# A nanobody at the strand surface of embryo-specific ATS3

The binder covers a patch of β-strands and neighbouring loops on embryo-specific ATS3 from Dillenia turbinata. Serines and threonines make up much of this surface, alongside tyrosines and a loop arginine.

Target sequence: MIRLVSILLFSPLFFVFSQSNPITPQPHKLESFQIKTNQNARTCSFTVTIRTSCSSVTYTRDQISLSFGDAYGNQVYAPRIDNPAERTFERCSSDTFQIYGPCTYQICYVYLYRSGRDGWMPETVTIYGYNSSPVTFTYNTFIPGDTWYGFNLCGHASSSL

Starting nanobody (VHH): EVQLAESGGGLVEPGGSLRLSCAASGRISRFDLMGWGRQAPGKQRELVATIWGNGNIFYVDSVKGRFTISRDNAKNTVYLQMNSLKPEDTAVYYCNAFASVEGDEPYNSWGQGTQVTVSS

The two are predicted to dock like this:
Amino acid sequence: MIRLVSILLFSPLFFVFSQSNPITPQPHKLESFQIKTNQNARTCSFTVTIRTSCSSVTYTRDQISLSFGDAYGNQVYAPRIDNPAERTFERCSSDTFQIYGPCTYQICYVYLYRSGRDGWMPETVTIYGYNSSPVTFTYNTFIPGDTWYGFNLCGHASSSL
Amino acid sequence: EVQLAESGGGLVEPGGSLRLSCAASGRISRFDLMGWGRQAPGKQRELVATIWGNGNIFYVDSVKGRFTISRDNAKNTVYLQMNSLKPEDTAVYYCNAFASVEGDEPYNSWGQGTQVTVSS
Repeated sequence: MIRLVSILLFSPLFFVFSQSNPITPQPHKLESFQIKTNQNARTCSFTVTIRTSCSSVTYTRDQISLSFGDAYGNQVYAPRIDNPAERTFERCSSDTFQIYGPCTYQICYVYLYRSGRDGWMPETVTIYGYNSSPVTFTYNTFIPGDTWYGFNLCGHASSSL
Repeated sequence: EVQLAESGGGLVEPGGSLRLSCAASGRISRFDLMGWGRQAPGKQRELVATIWGNGNIFYVDSVKGRFTISRDNAKNTVYLQMNSLKPEDTAVYYCNAFASVEGDEPYNSWGQGTQVTVSS
């Protein structure tokens, strides 16, 4: 019986990672978005961090609401996360929120709702939870008013692993 | 109901360190999170750091790189190591736990708070 132990030297001679060119998710308006009022899931806590772009207006007085959820119908809704007394959503800043809602599995959608005249350019929304790896959605655009605007990657949930 | 016992606050010079501890007890089937908030005079309470049962960790930007949250599962205890303390870290620090109990509403509990004062 012959045991062959081949020790190949491994020289880490790598360079630029060749990424396939995936379709970068883009935010979209949601024509018909319903806030769920009754859900049969226990309550969980989520932490949401929103960075406002350095290209935003200096400060917005607009009313900002947030919704997010998973592929299984569990939706977290947070109306009016803005706080003018705290000057939320200042240019170049991050704001952090503790939000309660139905427990979810992996979060795969997020929508922002803005009402007002000031405008606002979110850069990122990052969501932490118990049954969800942290997920970041990159807006980097002034968002339209009076509509839910964001990302739904739940149709691609198998690729989000 | 979750009971939270805090310790470790005090007076420290700028640049100094403190370690906060919080032991949680009570009937808990699973911690969804444990963490720390703080409230400075005249301000709303803000989240400082949290650790979820799945190991996710959050820090508020103002403490990243200076504070470290950790957890001892055997003791149901969360720690906050606070290094390079600044006068703006002066606040009452509150332990927080949000626990899931099978069949019951989740418990969201805050401790009584411990004063941290960074003298300038």

All structures and binding outcomes here are computed, and none has been checked by experiment. Residues are numbered sequentially along each chain, without an antibody numbering scheme.

Initially, the binder's CDR2 loop lies against target Thr47 and Tyr128 to Ser132, CDR3 covers target Thr43 to Ser45 and Tyr100, and CDR1 meets target Arg42. Each design is made from the best design so far and compared with it.

## CDR2 and CDR3 around target Tyr130 and Arg42

The first design combines Asn54Arg and Ile57Leu in CDR2. Asn54 rests on target Tyr130 and hydrogen bonds to its backbone, while Ile57 grazes target Tyr128. With both mutations, the binder may well bind far less avidly, by prediction, and neither is kept. No reliable pose emerges. Arginine may be too long to preserve the hydrogen bond, though either mutation could be responsible.

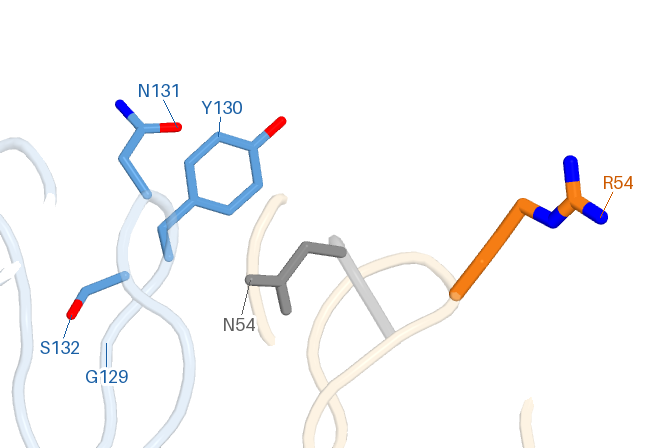
Asn54Arg on the earlier pose near target Gly129 to Ser132, with the old side chain gray, the new one orange and target residues blue. In every panel, a dashed line is a polar contact in that particular model; the description keeps to bonds found in a majority of the models.

The next design pairs Trp52Phe in CDR2 with Glu105Arg in CDR3. Trp52 lies against target Thr47, Tyr128, Gly129 and Tyr130, and Glu105 just reaches target Thr43. In silico, the pair should raise affinity, and both are carried forward. The new residues keep the same partners. Binder Asn54 gains a hydrogen bond to the backbone of target Gly129, while binder Asp32 and Ser100 lose their bonds to target Arg42. The smaller ring may let CDR2 settle closer, but its effect is not isolated.

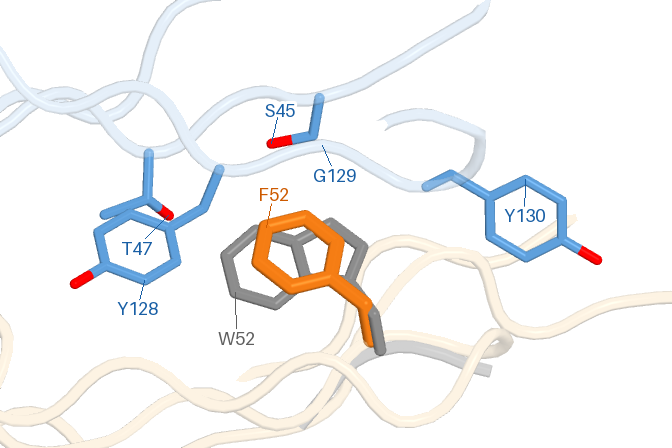
Trp52Phe beside target Thr47, Tyr128, Gly129 and Tyr130.

Ser100Gly removes a CDR3 side chain that now has no steady partner. The predicted result is a large improvement, and the mutation is kept. Gly100 brushes target Arg42 and Thr43, binder Asp32 recovers its salt bridge with Arg42, and binder Asn108 stops packing against target Tyr100. Since glycine makes so little contact, it probably helps by allowing a better-fitting loop shape.

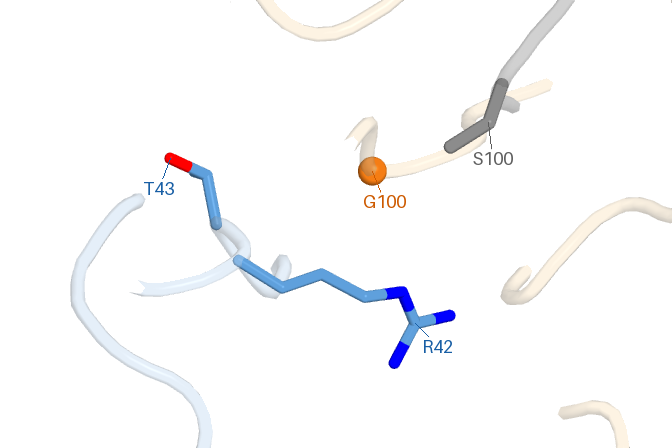
Ser100Gly near target Arg42 and Thr43, with the old binder overlaid on the new pose.

## The strand face and its rim

Thr50Ile in CDR2 and Val101Gly in CDR3 alter residues in faint contact with target Thr47 and Arg42, respectively. Within the binder, these changes sharply decrease predicted affinity and are dropped. The complex cannot be placed with confidence. Isoleucine might crowd the strand, or a second consecutive glycine might loosen CDR3 too much.

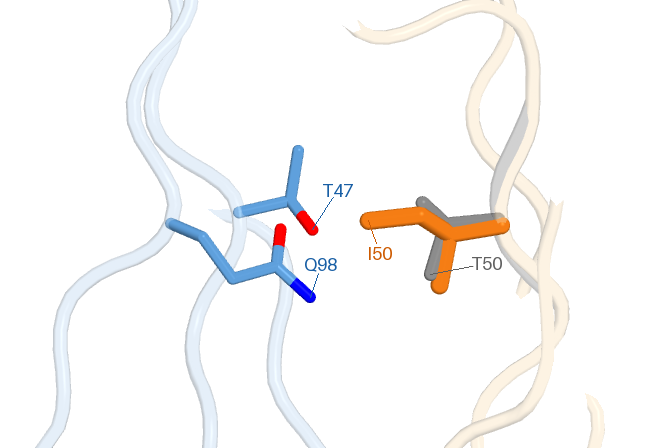
Thr50Ile on the earlier pose, near target Thr47 and Gln98.

Phe52Ile replaces the ring lying on target Tyr128 to Tyr130, and the accompanying Asn96Leu changes a CDR3 residue that skims target Gln98. With these, the binder is expected to grip the target far worse, so both are discarded. There is no dependable pose. A branched side chain may be a poor substitute for the flat ring, although Leu96 could also contribute.

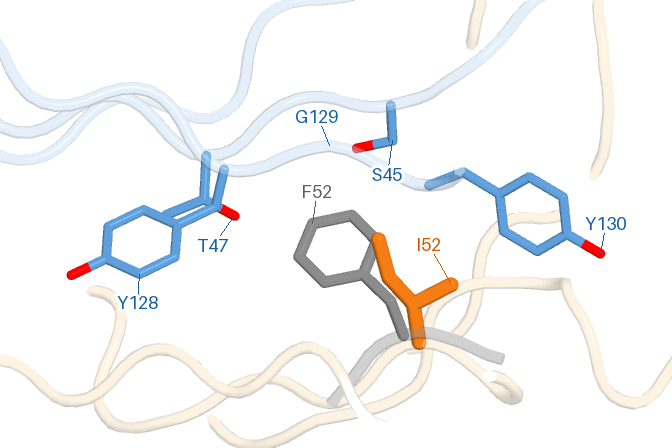
Phe52Ile on the earlier pose, near target Thr47 and Tyr128 to Tyr130.

Phe98Leu and Glu102Thr both fall in CDR3. Binder Phe98 spans target Thr43, Cys44, Ser45 and Tyr100, whereas Glu102 only brushes target Asn40 and Arg42. The prediction is that this binder may well bind much less avidly, and it is set aside. No convincing complex forms. Losing the broad aromatic contact is the likelier cause, but the two mutations are not separated.

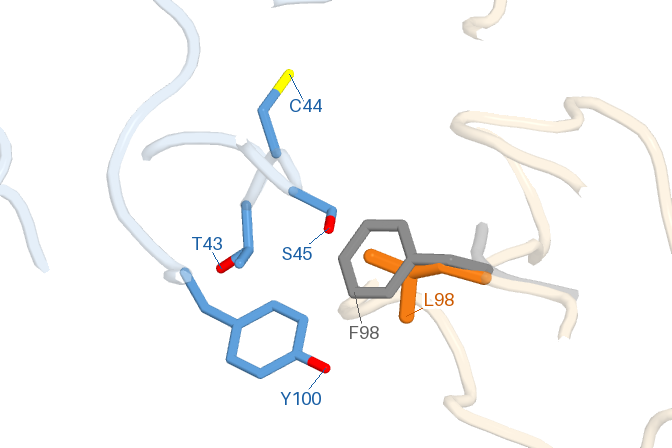
Phe98Leu on the earlier pose, near target Thr43, Cys44, Ser45 and Tyr100.

## The target loops bearing Arg42 and Tyr130

Gly53Ser in CDR2 and Gly103Leu in CDR3 add side chains where the binder grazes target Tyr130 and Asn40, respectively. In silico, they should raise affinity, and this becomes the best design so far. Ser53 touches target Tyr130 only lightly, as Leu103 does target Arg42. Nearby, however, the backbones of binder Val101 and Glu102 now hydrogen bond to Arg42, and Val101 packs against Tyr130, while the salt bridge from binder Asp32 disappears. The benefit seems indirect, arising from a rearranged CDR3.

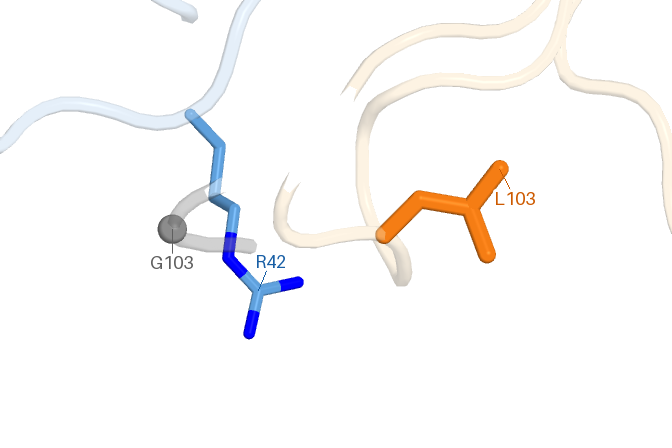
Gly103Leu near target Arg42, with the old binder overlaid on the new pose.

Ser53Met lengthens the side chain at the edge of target Tyr130. In summary, the predicted change is about neutral, and serine stays. Met53 packs against Tyr130, and binder Asn96 gains a hydrogen bond to target Gln98. The cost of ordering a flexible methionine may offset the added contact.

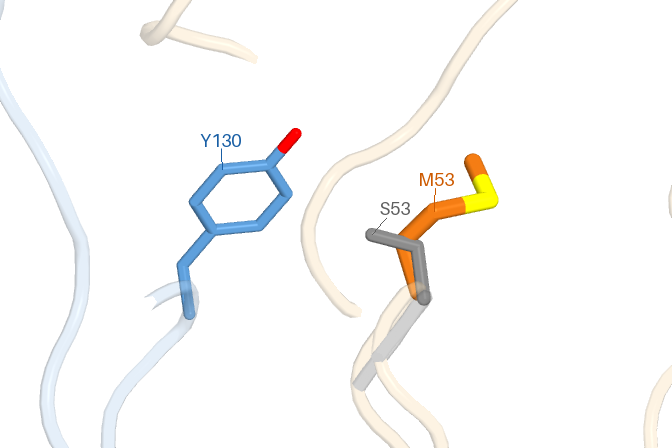
Ser53Met beside target Tyr130.

Leu103Asp puts a negative charge where leucine skims target Arg42. Within the binder, this change greatly decreases modelled affinity, and leucine is retained. Asp103 finds no lasting partner. Binder Val101 loses its backbone bond to Arg42, which again pairs with binder Asp32 but also lies near the like-charged binder Arg30. Aspartate may disturb the loop shape that holds the target arginine.

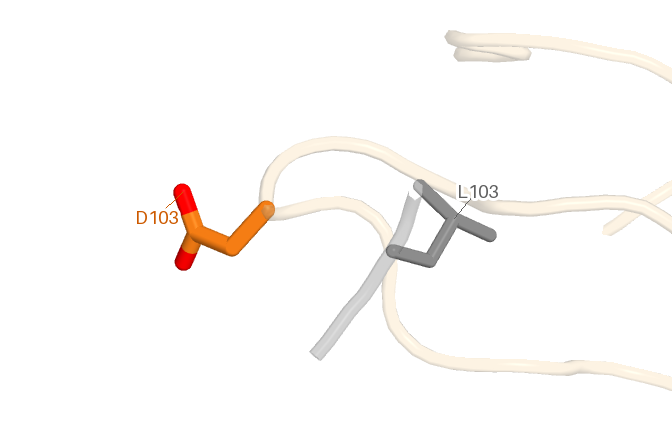
Leu103Asp, with the old binder overlaid on the new pose.

## CDR1 over the strands, and the neighbouring loops

Leu33Phe in CDR1 comes with Phe52Tyr. Leu33 lightly touches target Ser45, Thr47 and Gln98, and Phe52 covers target Tyr128 to Tyr130. With both, the binder is predicted to grip much worse, and neither is adopted. No trustworthy pose results. The added ring or the added hydroxyl may not fit against the strands.

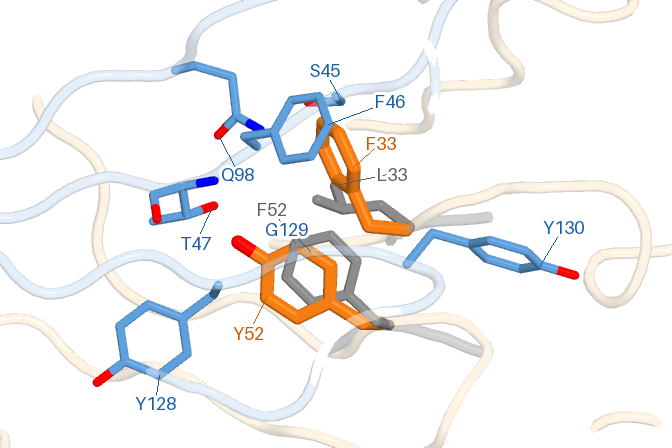
Phe52Tyr and Leu33Phe on the earlier pose, near target Ser45, Thr47, Gln98 and Tyr128 to Tyr130.

Leu33Tyr changes the same leucine, this time with Gly100Ala, where glycine brushes target Arg42 and Thr43. As modelled, the binder may well bind far less avidly, and the design is dropped. Its placement is uncertain. Both mutations add bulk, so crowding at position 33 or a constrained CDR3 could explain the result.

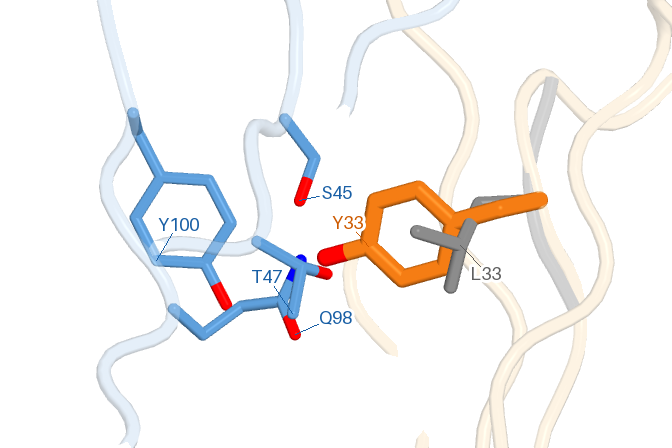
Leu33Tyr on the earlier pose, near target Ser45, Thr47, Gln98 and Tyr100.

Val101Glu replaces the CDR3 residue that rests on target Tyr130 and bonds through its backbone to target Arg42. In silico, it should lower affinity substantially, so valine stays. Glu101 hardly reaches Arg42, and both CDR3 backbone bonds to that arginine vanish, although the salt bridge from binder Asp32 returns. Valine's nonpolar contact with Tyr130 probably helps position the loop.

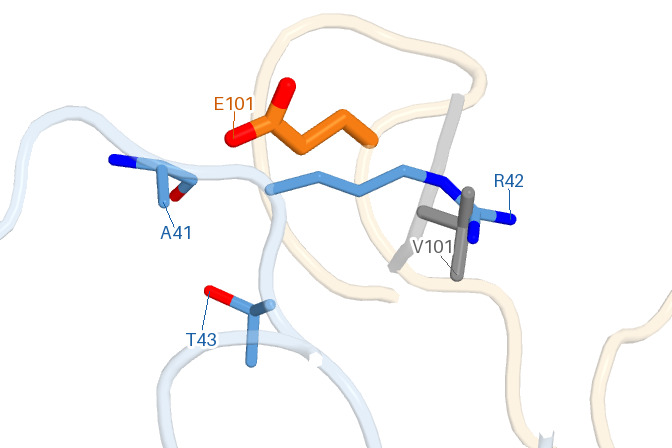
Val101Glu near target Ala41, Arg42 and Thr43, with the old binder overlaid on the new pose.

## The surface around target Tyr128 and Thr47

Asn56Asp alters a CDR2 residue that hydrogen bonds to the backbone of target Gly129 and Ser132 and leans on target Pro134. The computed outcome is a large setback, and asparagine is retained. No reliable pose is found. Aspartate is similar in shape but lacks the amide hydrogen bond donor, which the target's backbone carbonyls probably require.

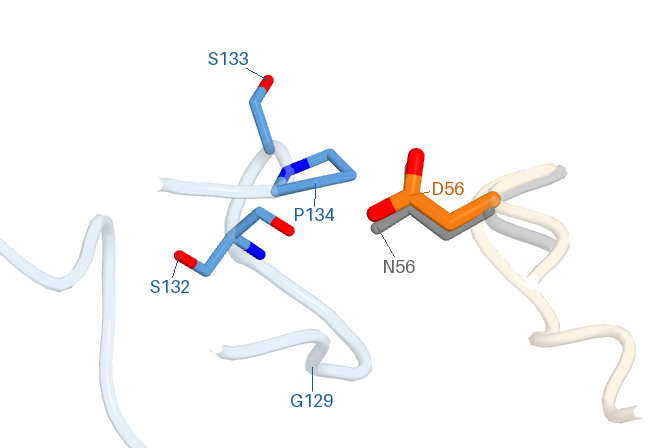
Asn56Asp on the earlier pose, near target Gly129, Ser132 and Pro134.

Ile57Asn makes a polar residue of one that only grazes target Tyr128. Within the binder, the change strongly decreases predicted affinity and is not kept. Asn57 makes the same faint contact, but binder Asn54 loses its bond to target Gly129 and its packing against target Tyr130. Isoleucine may therefore support the shape of CDR2.

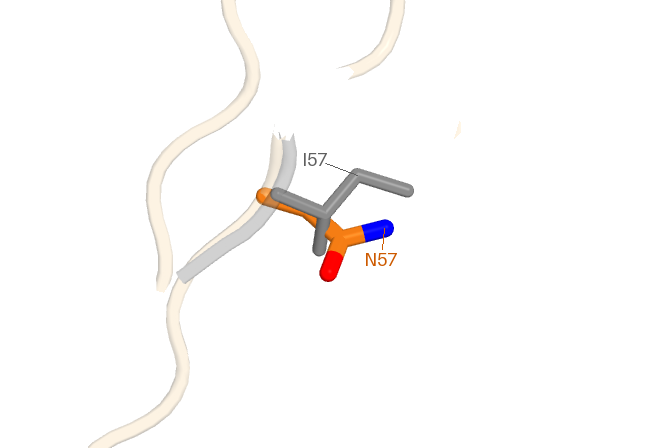
Close-up of Ile57Asn in the binder.

Leu33Glu introduces a carboxylate where leucine lightly meets target Ser45, Thr47 and Gln98. With it, the binder is expected to grip the target worse, and leucine remains. Glu33 hydrogen bonds to Ser45 and Gln98, and binder Asn96 also bonds to Gln98, while binder Phe58 loses its packing against target Thr49. The new bonds may not repay the cost of stripping water from a charge.

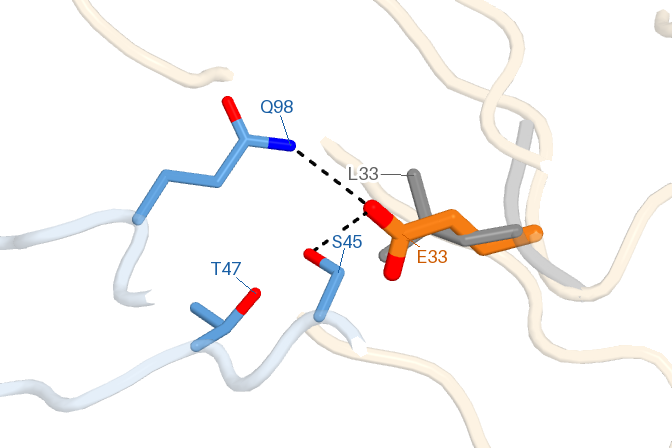
Leu33Glu beside target Ser45, Thr47 and Gln98.

Thr50Leu and Phe58Asn both lie in CDR2. Thr50 skims target Thr47 and Gln98, while Phe58 stretches across target Thr47, Thr49, Thr96 and Tyr128. With this pair, the modelled binder may well bind far less avidly, and both are discarded. The binder adopts a different pose, with Leu50 against target Thr47 and Tyr128, and Asn58 against target Tyr128 and Pro134. Losing the ring, adding bulk at position 50, or both may drive the shift.

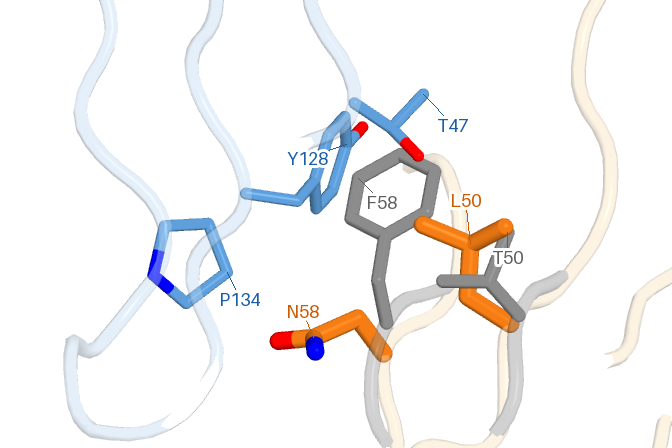
Phe58Asn and Thr50Leu near target Thr47, Tyr128 and Pro134, with the old binder overlaid on the new pose.

Phe58Leu replaces the same ring, and Leu103Glu changes the CDR3 residue that brushes target Arg42. In silico, they should lower affinity sharply, and neither is carried forward. No dependable pose emerges. Leucine may cover the target threonines less well, but the earlier Leu103Asp result makes the acid an equally plausible cause.

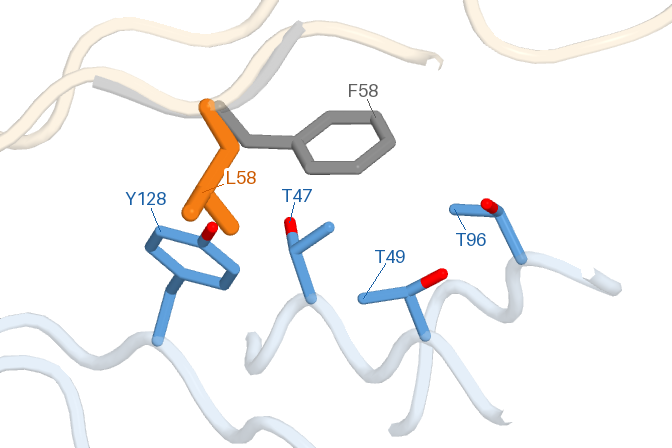
Phe58Leu on the earlier pose, near target Thr47, Thr49, Thr96 and Tyr128.

## The whole interface

The best design overall carries Trp52Phe, Gly53Ser, Ser100Gly, Gly103Leu and Glu105Arg. It is predicted to bind far better than the starting nanobody, and its interface is modelled with confidence.

Final sequence: EVQLAESGGGLVEPGGSLRLSCAASGRISRFDLMGWGRQAPGKQRELVATIFSNGNIFYVDSVKGRFTISRDNAKNTVYLQMNSLKPEDTAVYYCNAFAGVELDRPYNSWGQGTQVTVSS

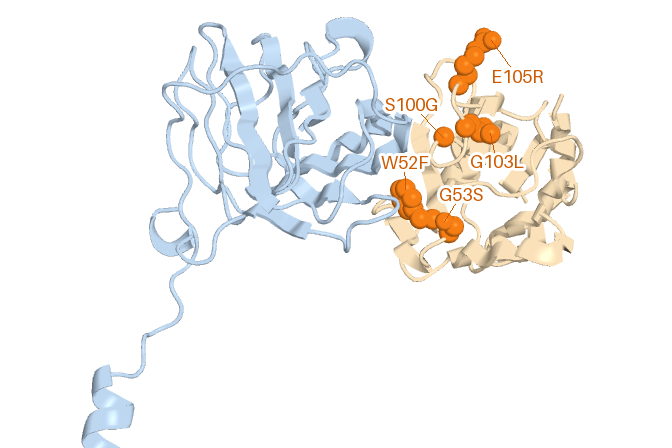
The final complex, with the target pale blue, the binder pale orange and side chains that differ from the start as orange spheres.

The predictions favor flat aromatic side chains against this target: binder Phe52 on target Tyr128 to Tyr130, Phe58 across the target's strand threonines, and Phe98 over target Thr43 to Ser45 and Tyr100. Every replacement of these rings comes with a second mutation, so their individual importance is inferred. Amides at binder positions 54 and 56 are favored for bonding to the target's loop backbone, with isoleucine at 57 as likely support.

In CDR3, the predictions favor Gly100 and nonpolar Val101 and Leu103. This loop holds target Arg42 through backbone hydrogen bonds and a salt bridge from binder Asp104, whereas the salt bridge from binder Asp32 appears dispensable. The predictions disfavor acids at binder positions 33, 56, 101 and 103 and, less certainly, larger side chains at 33 and 50. Overall, they favor preserving loop shape and backbone bonding over adding side-chain contacts.